A lone tryptophan, set in a helix near the C-terminus, is the most distinctive residue of the site examined here on a cyclic diguanosine monophosphate-binding protein from Kangiella. A script introduced mutations into a nanobody against this target, making each variant from the best design so far, the incumbent. All structures and outcomes below were computed, not measured.

Target sequence: MNSERRQFTRVPISAKALIEHNGKQHTAKVVDISLNGAHLRTEVSLKKDSNIQLQIIFDELSPPIHMLAKVVYHKDQDYGVECQEIDLDSMLHLRSMLTLYNNDPETIHQESQALWERNTQGSD

Starting nanobody: QVQLQESGGGLVQAGGSLRLSCAASGSTFSTNAFGWYRQAPGKEREFVATISTIGLTDYADSVKGRFTISRDNAKNTVYLQMNSLKPEDTAVYYCAVISKRRIVFGGAVDYWGQGTQVTVSS

The two are predicted to dock like this:
């Protein structure tokens, strides 16, 4: 099996995000999201390769999803971020939301399974 | 530090059932997520099941519908109920504490147990 990491389905979801940057919180819009990252739109200036603390909010009554993410791409106000750290509660919450919005639970499930199988050997 | 000790392994015929237990010590059990992994001879250790601090679960495709992970916070114990066992389930089964912050990258396991052998004969 190839050890590729790109097989995470991007789901268009209109959600709010909060970015912690330089000790301050800023707002962002989630354009799409996967189990491994997100496309954000925000006015805050973020540098490529910097880490940000990200909270993704689908519903004001549910806990936010917490993620440490790295900026891997930007163009204007659009930023691609890749998940670096996510706790199990947030990951399973994110998977549930992706399953709901994608209406293809088998694809999201297979992506989670592949992730678990490749990561048993330690952090890459 | 958390220490994990698995029990309940053994020899069972195909179609049979076993329940594995994982006793955890050395930390607050209820604030940890746990998992079960397994390693068959000549293969890499693979994911079996996980349970979050709030009881959310996930399973490997190969065991979904046959295995159930659960936790008992009063006994500081994680269980794996294994039903409809098949010869390909033969492996050493390991309990694991899942890092609260690093679940995506294999290095997300904070602590491993010592393992318990499960052997399923045809």
């Amino acid at each position: 099996m190839n050890s590729e990491r790109r097989q995470f389905t991007r789901v268009p979801i209109s959600a709010k995000a909060l970015i912690e940057h330089n000790g301050k919180q800023h707002t962002a819009k989630v354009v799409d999201i996967s189990l491994n990252g997100a496309h954000l739109r925000t006015e805050v200036s973020l540098k490529k390769d910097s880490n940000i603390q990200l909270q993704i909010i689908f519903d004001e009554l549910s806990p936010p999803i917490h993620m440490l993410a790295k900026v891997v791409y930007h163009k204007d106000q659009d930023y691609g971020v890749e998940c670096q750290e996510i706790d199990l509660d947030s990951m399973l919450h994110l998977r549930s939301m992706l399953t709901l919005y994608n209406n293809d639970p088998e694809t999201i499930h297979q992506e989670s399974q592949a992730l678990w199988e490749r990561n048993t050997q330690g952090s890459d | 530090q958390v220490q994990l000790q698995e029990s309940g392994g053994g020899l069972v015929q195909a179609g049979g059932s076993l329940r594995l237990s994982c006793a955890a010590s050395g930390s607050t059990f209820s604030t940890n997520a746990f998992g079960w992994y397994r390693q068959a001879p000549g293969k890499e250790r693979e994911f079996v099941a996980t349970i979050s601090t709030i009881g959310l679960t996930d399973y490997a495709d190969s065991v979904k519908g046959r295995f159930t992970i659960s936790r008992d916070n009063a006994k500081n114990t994680v269980y794996l109920q294994m039903n409809s066992l098949k010869p390909e389930d033969t492996a050493v089964y390991y309990c694991a504490v899942i890092s609260k912050r690093r679940i995506v990258f294999g290095g997300a396991v904070d602590y491993w147990g010592q393992g318990t052998q499960v052997t399923v004969s045809s």

Residues are numbered sequentially along each chain, not by an antibody scheme, and all mutations are in the binder. The model could not place the starting nanobody on the target with confidence.

## Variant 1: S52M and T57E

The CDR2 mutations S52M and T57E scored below the starting design. Neither design had a reliable pose, so contacts could not explain the decline.

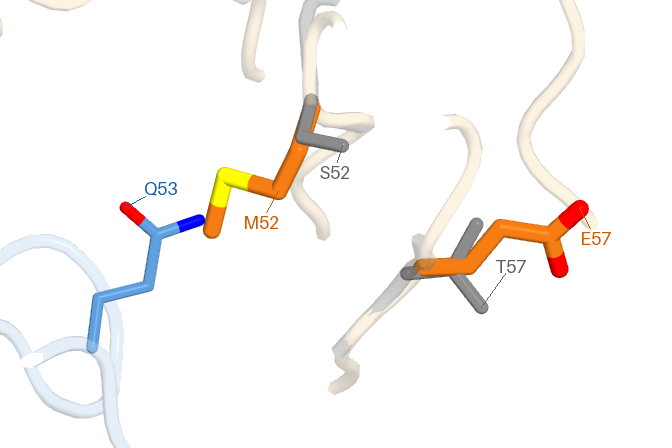
S52M and T57E near target Q53, with the old binder laid onto the new pose, old side chains in gray, new ones in orange and the target residue in blue. Each close-up shows one of several predicted models, with close polar atoms joined by dashes; the text counts only contacts that most of the models share.

## Variant 2: R101K and G106L

Pairing R101K with G106L in CDR3 left the prediction about where it was. The binder still lacked a dependable placement, and the starting design remained the incumbent.

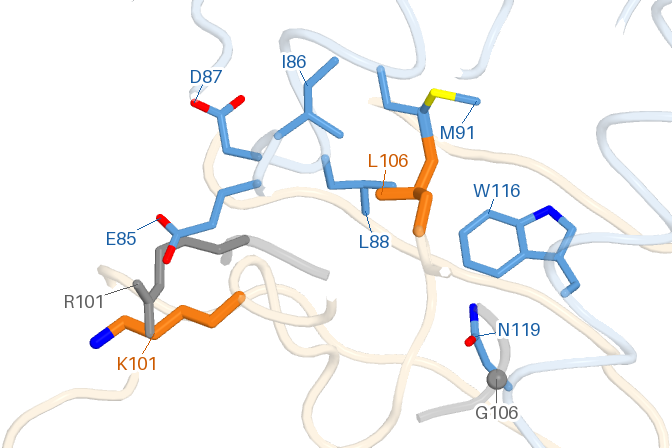
R101K and G106L near target E85, L88, M91 and W116, with the old binder laid onto the new pose.

## Variant 3: A108H

On its own, A108H in CDR3 scored about level with the start. Histidine did not settle the pose, and the variant was set aside.

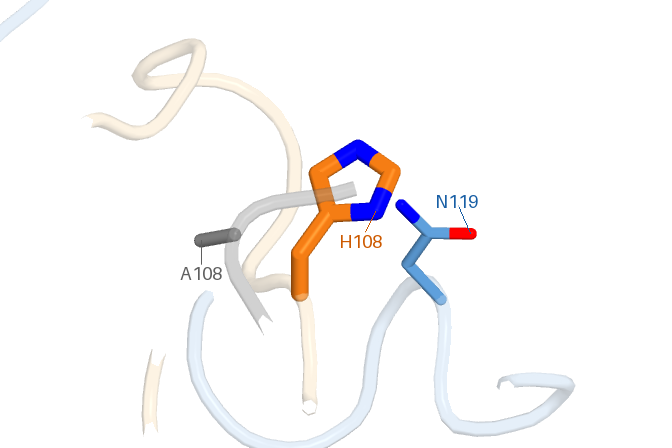
A108H beside target N119.

## Variant 4: R102F and A108H

With R102F and A108H together, the nanobody was more likely to bind, by the model, and became the incumbent. A credible pose emerged in which F102 of CDR3 formed a backbone-to-backbone hydrogen bond with target I86 and rested against target M91 and W116. Binder H108 only grazed target N119.

Since A108H alone had changed little, the gain pointed to R102F, at least alongside the histidine. An aromatic ring presumably suited this nonpolar patch better than arginine, whose charge is costly to bury.

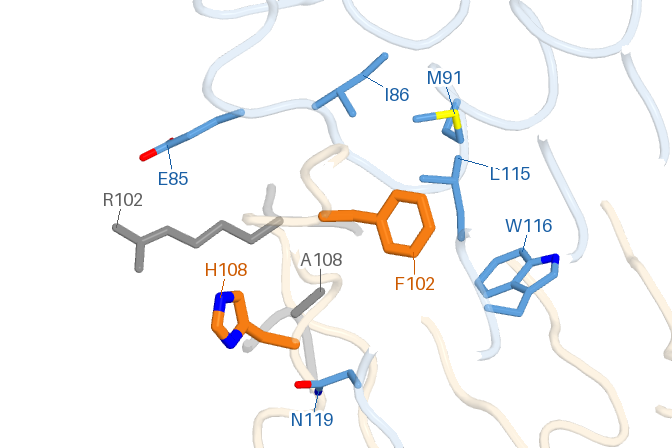
R102F and A108H with target I86, M91, W116 and N119.

## Variant 5: F105R

F105R made no appreciable difference and was not kept. This CDR3 phenylalanine had only brushed target E82, R118 and D124, and arginine made similarly faint contact with target N119, suggesting a peripheral position.

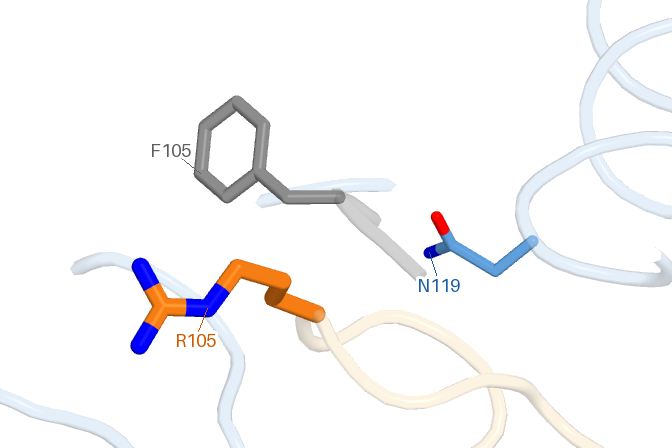
F105R near target N119, with the old binder laid onto the new pose.

## Variant 6: F102R and I103V

The reversion F102R, combined with I103V, scored far below the incumbent. The pose became uncertain once the ring lying against target M91 and W116 was gone. Binder I103 had merely skimmed target Q84, E85 and L115, so the reversion was the likelier cause, in keeping with variant 4, although I103V was never tested alone.

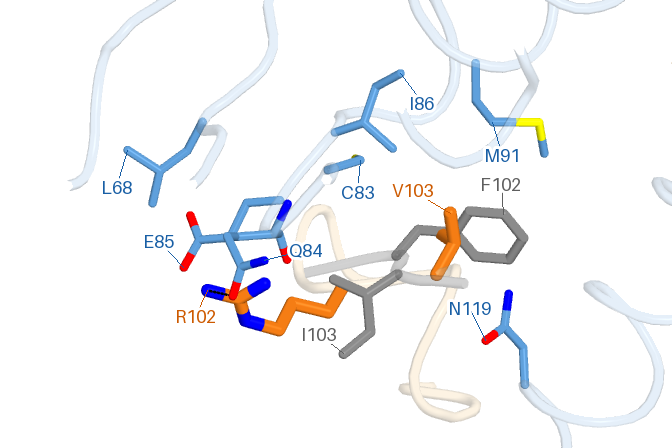
F102R and I103V with target Q84, E85, I86 and M91.

## Variant 7: V104Q and F105R

V104Q with F105R was about as likely to bind as the incumbent, by the model, and was not retained. Binder V104 had made a backbone hydrogen bond to target R118, whereas glutamine found no lasting partner. Binder R105 lay against target D124. This stretch of CDR3 appeared to tolerate polar residues without profiting from them.

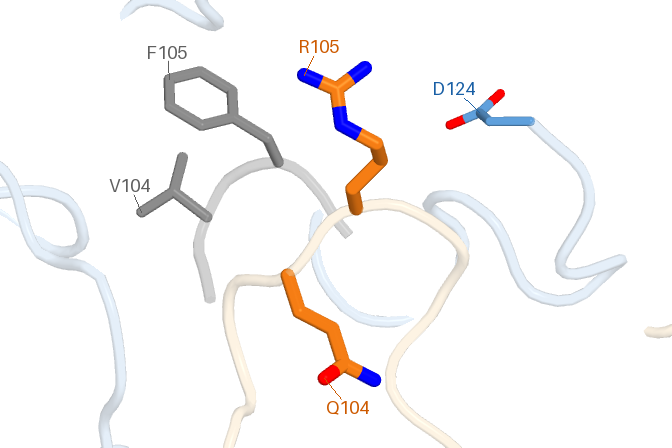
V104Q and F105R near target D124, with the old binder laid onto the new pose.

## Variant 8: D58W and F105V

Introducing D58W and F105V made binding far less likely, by the model. Binder D58 in CDR2 had formed a salt bridge with target R95 and a hydrogen bond to target W116, and the variant could no longer be placed reliably. Position 105 had already tolerated a substitution, so crowding by the bulky indole at 58 was a plausible but unisolated cause.

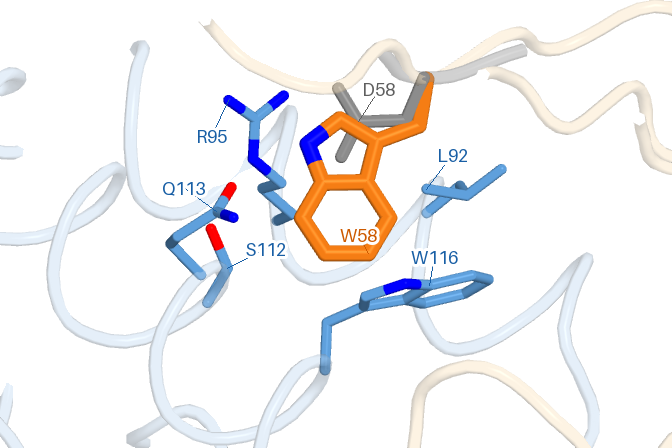
D58W among target L92, R95, Q113 and W116.

## Variant 9: A33I and T50L

The pair A33I and T50L fell far below the incumbent. Binder A33 in CDR1 and T50 in CDR2 had both sat against target L88, with T50 also meeting target W116. No trustworthy pose survived their enlargement. The small residues probably left room for the target leucine, though either mutation could have been responsible.

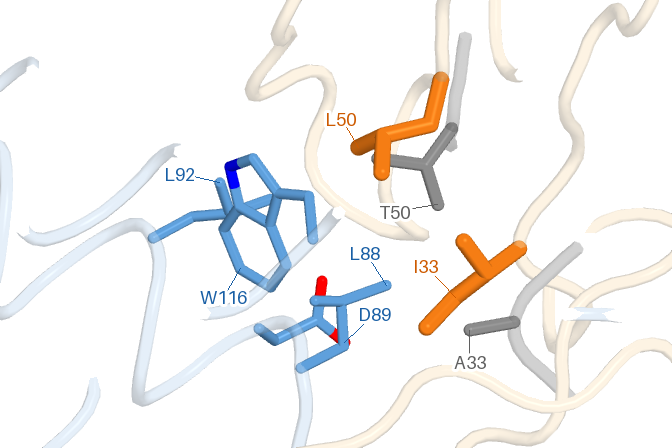
A33I and T50L with target L88, D89, L92 and W116.

## Variant 10: S52Y and I54Y

Two CDR2 tyrosines, S52Y and I54Y, lowered the modelled likelihood of binding. Binder S52 had contacted target L88 and hydrogen-bonded to target D89, against which binder I54 also lay. The new Y52 reached target L88, L92 and W116 but gave up that bond, while Y54 scarcely met D89.

Elsewhere, binder I98 gained contact with target W116, and binder K100 a backbone hydrogen bond with target L88. However, binder A33 and T50 lost L88, and binder T53 lost its hydrogen bond to D89. The new contacts apparently did not repay disturbing the close fit around these two target residues.

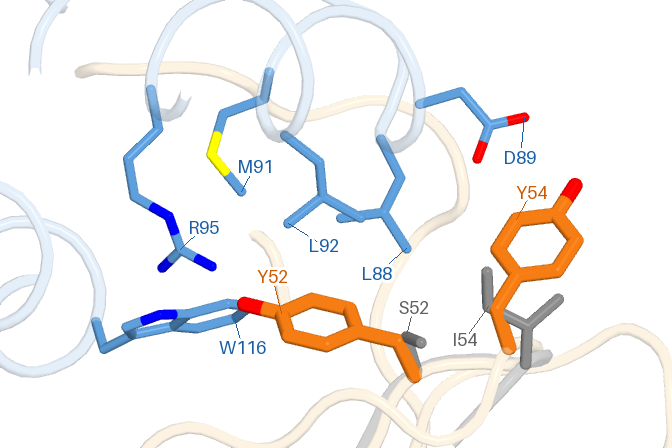
S52Y and I54Y near target L88, D89, L92 and W116, with the old binder laid onto the new pose.

## Variant 11: S52R and I103T

The variant carrying S52R and I103T scored far below the incumbent and had no well-defined pose. Arginine was probably too long to replace serine against target L88 and D89, despite a charge complementary to the aspartate. All three larger residues tried at binder position 52 thus accompanied a decline, though always with a second mutation.

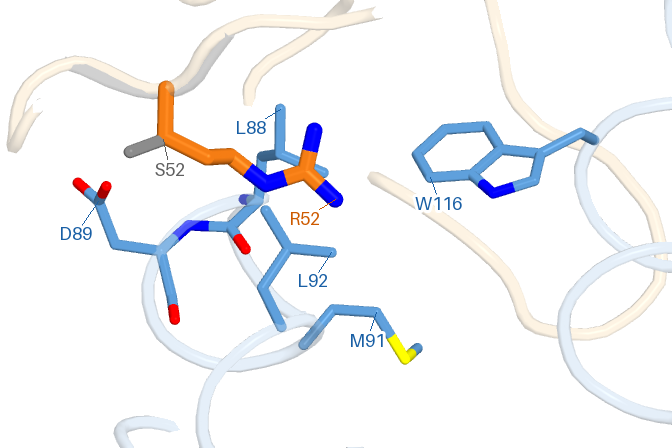
S52R near target L88, D89 and W116, with the variant laid onto the earlier design's pose.

## Variant 12: L56M

L56M in CDR2 scored on a par with the incumbent and was not adopted. Methionine covered target L92 as leucine had, consistent with an exchange of similar nonpolar side chains. Added contacts of binder F105 with target F8, and binder H108 with target W116, brought no evident benefit.

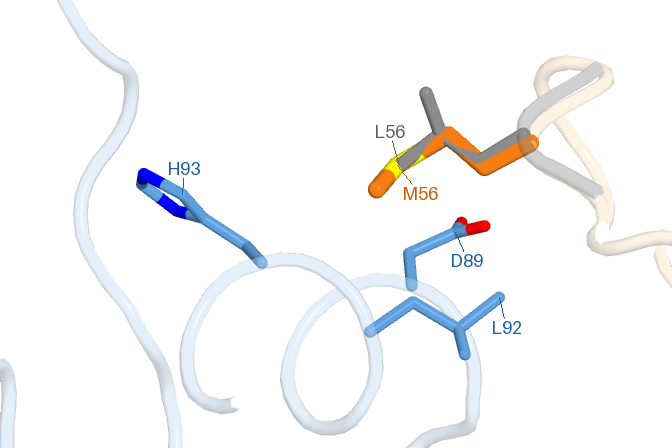
L56M with target D89, L92 and H93.

## Variant 13: I103K

I103K in CDR3 scored above the incumbent and was carried forward. Like isoleucine, lysine only grazed target Q84 and E85, and it no longer reached L115, so its own contacts explained little. Binder F102 exchanged target W116 for D87 and L88, binder F105 gained target F8, and framework R45 lost a backbone hydrogen bond to target T120. Lysine may have suited the acidic surroundings or helped reseat the loop, but it formed no salt bridge.

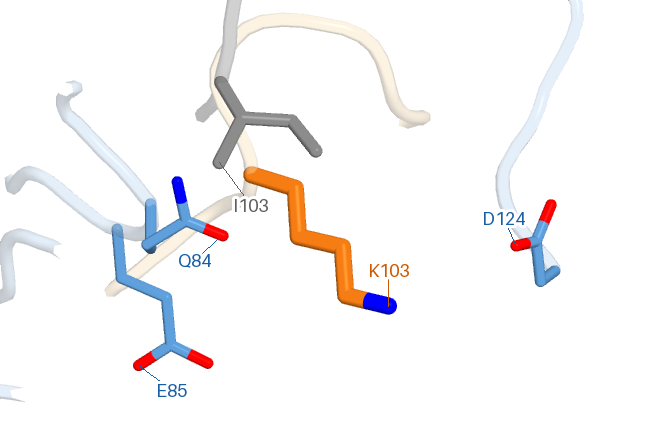
I103K with target Q84, E85 and D124.

## Variant 14: I54V

Shortening a CDR2 side chain through I54V left the prediction essentially unchanged, and isoleucine stayed. Contact with target D89 became marginal, suggesting that the extra carbon contributed little.

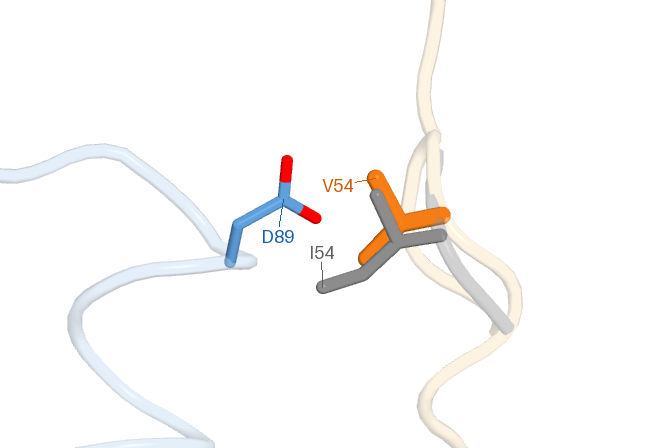
I54V beside target D89.

## Variant 15: F102Y

After F102Y, the nanobody was less likely to bind, by the model. Tyrosine preserved the backbone bond to target I86 and contact with I86 and M91, but lost target D87 and L88. Binder K103 settled against target E85, while framework E46 came near the similarly charged target E117. The hydroxyl probably fitted this largely nonpolar spot poorly, and repulsion may have added to the cost.

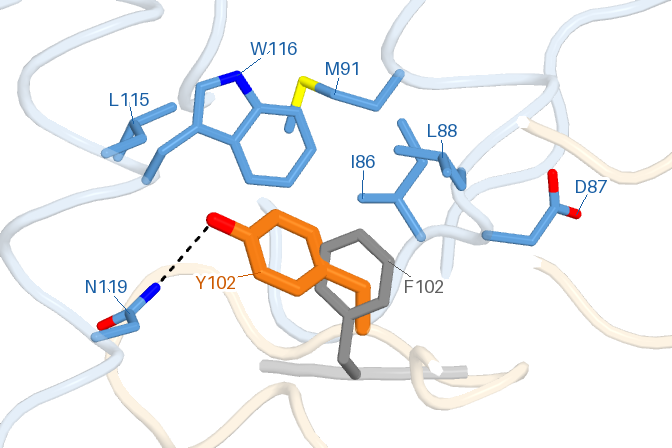
F102Y among target I86, D87, L88 and M91.

## Variant 16: V104L and F105R

Together, V104L and F105R scored above the incumbent, and both were kept. Binder V104 had by now been resting on target C83 alone, whereas leucine also reached target N36, M91 and L115. At binder position 105, arginine retained target F8 and R118, gave up N36 and L115, and brought its positive charge close to that of R118.

Fuller packing by leucine seemed the likelier explanation, since F105R had been neutral earlier. That test used a different incumbent, however, and V104L was never isolated.

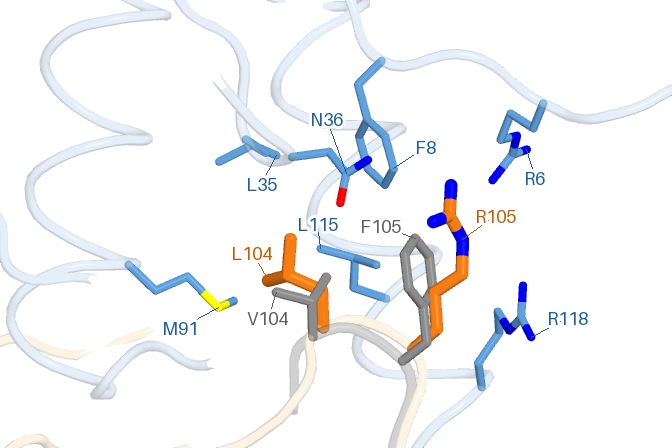
V104L and F105R with target F8, N36, M91, L115 and R118.

## Variant 17: D58L

D58L made the design more likely to bind, by the model, and was retained. The salt bridge to target R95 and hydrogen bond to target W116 gave way to nonpolar contact with the tryptophan. Binder I98 also gained W116, and the close approach of like charges at binder R105 disappeared.

Covering the indole was apparently worth more than polar bonds that must compete with water. Leucine may have fitted where the larger tryptophan of variant 8 could not.

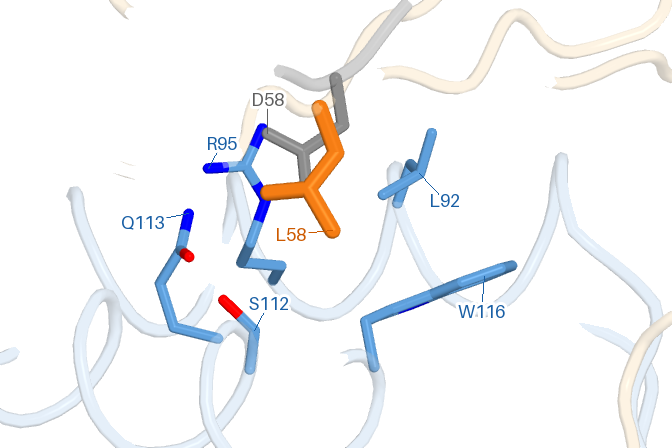
D58L among target L92, R95, Q113 and W116.

## What the predictions favored

Variant 17 was the best design overall. It carried D58L, R102F, I103K, V104L, F105R and A108H, scored far above the start, and had a confidently predicted interface.

Final nanobody: QVQLQESGGGLVQAGGSLRLSCAASGSTFSTNAFGWYRQAPGKEREFVATISTIGLTLYADSVKGRFTISRDNAKNTVYLQMNSLKPEDTAVYYCAVISKRFKLRGGHVDYWGQGTQVTVSS

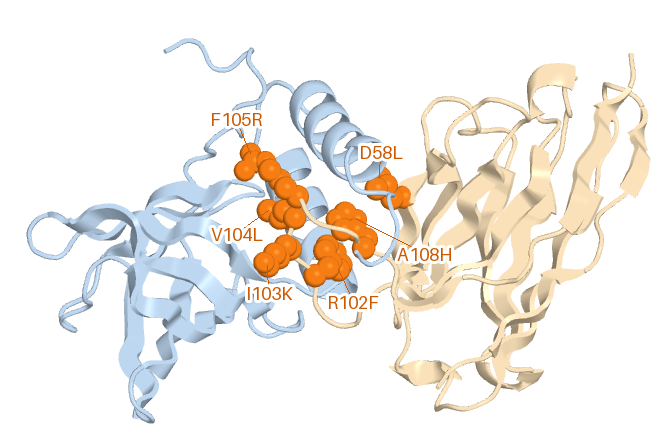
The final complex, with the target in pale blue, the binder in pale orange and side chains that differ from the start as orange spheres.

The predictions favored nonpolar coverage of target L88, M91 and W116, bordered by hydrogen bonds. In CDR3, the clearest preference was for phenylalanine at 102, lying against L88 and M91 while its backbone paired with target I86. Lysine was preferred to isoleucine at 103, and leucine probably helped at 104. In CDR2, leucine at 58 was preferred to aspartate, joining binder F47, T50, I98 and H108 around the target tryptophan.

The favored design also kept small residues at binder positions 33, 50 and 52 around target L88, with binder S52 and T53 hydrogen-bonding to target D89. Binder R101 formed a salt bridge with target E85, and binder Y59 and D61 bonded to target Q113, although these contributions were not tested separately. Binder positions 54 and 56 tolerated conservative changes, and 105 accepted arginine. The predictions argued against arginine or tyrosine at 102 and, on the weaker evidence of paired mutations, against tryptophan at 58 or added bulk at 33, 50 and 52.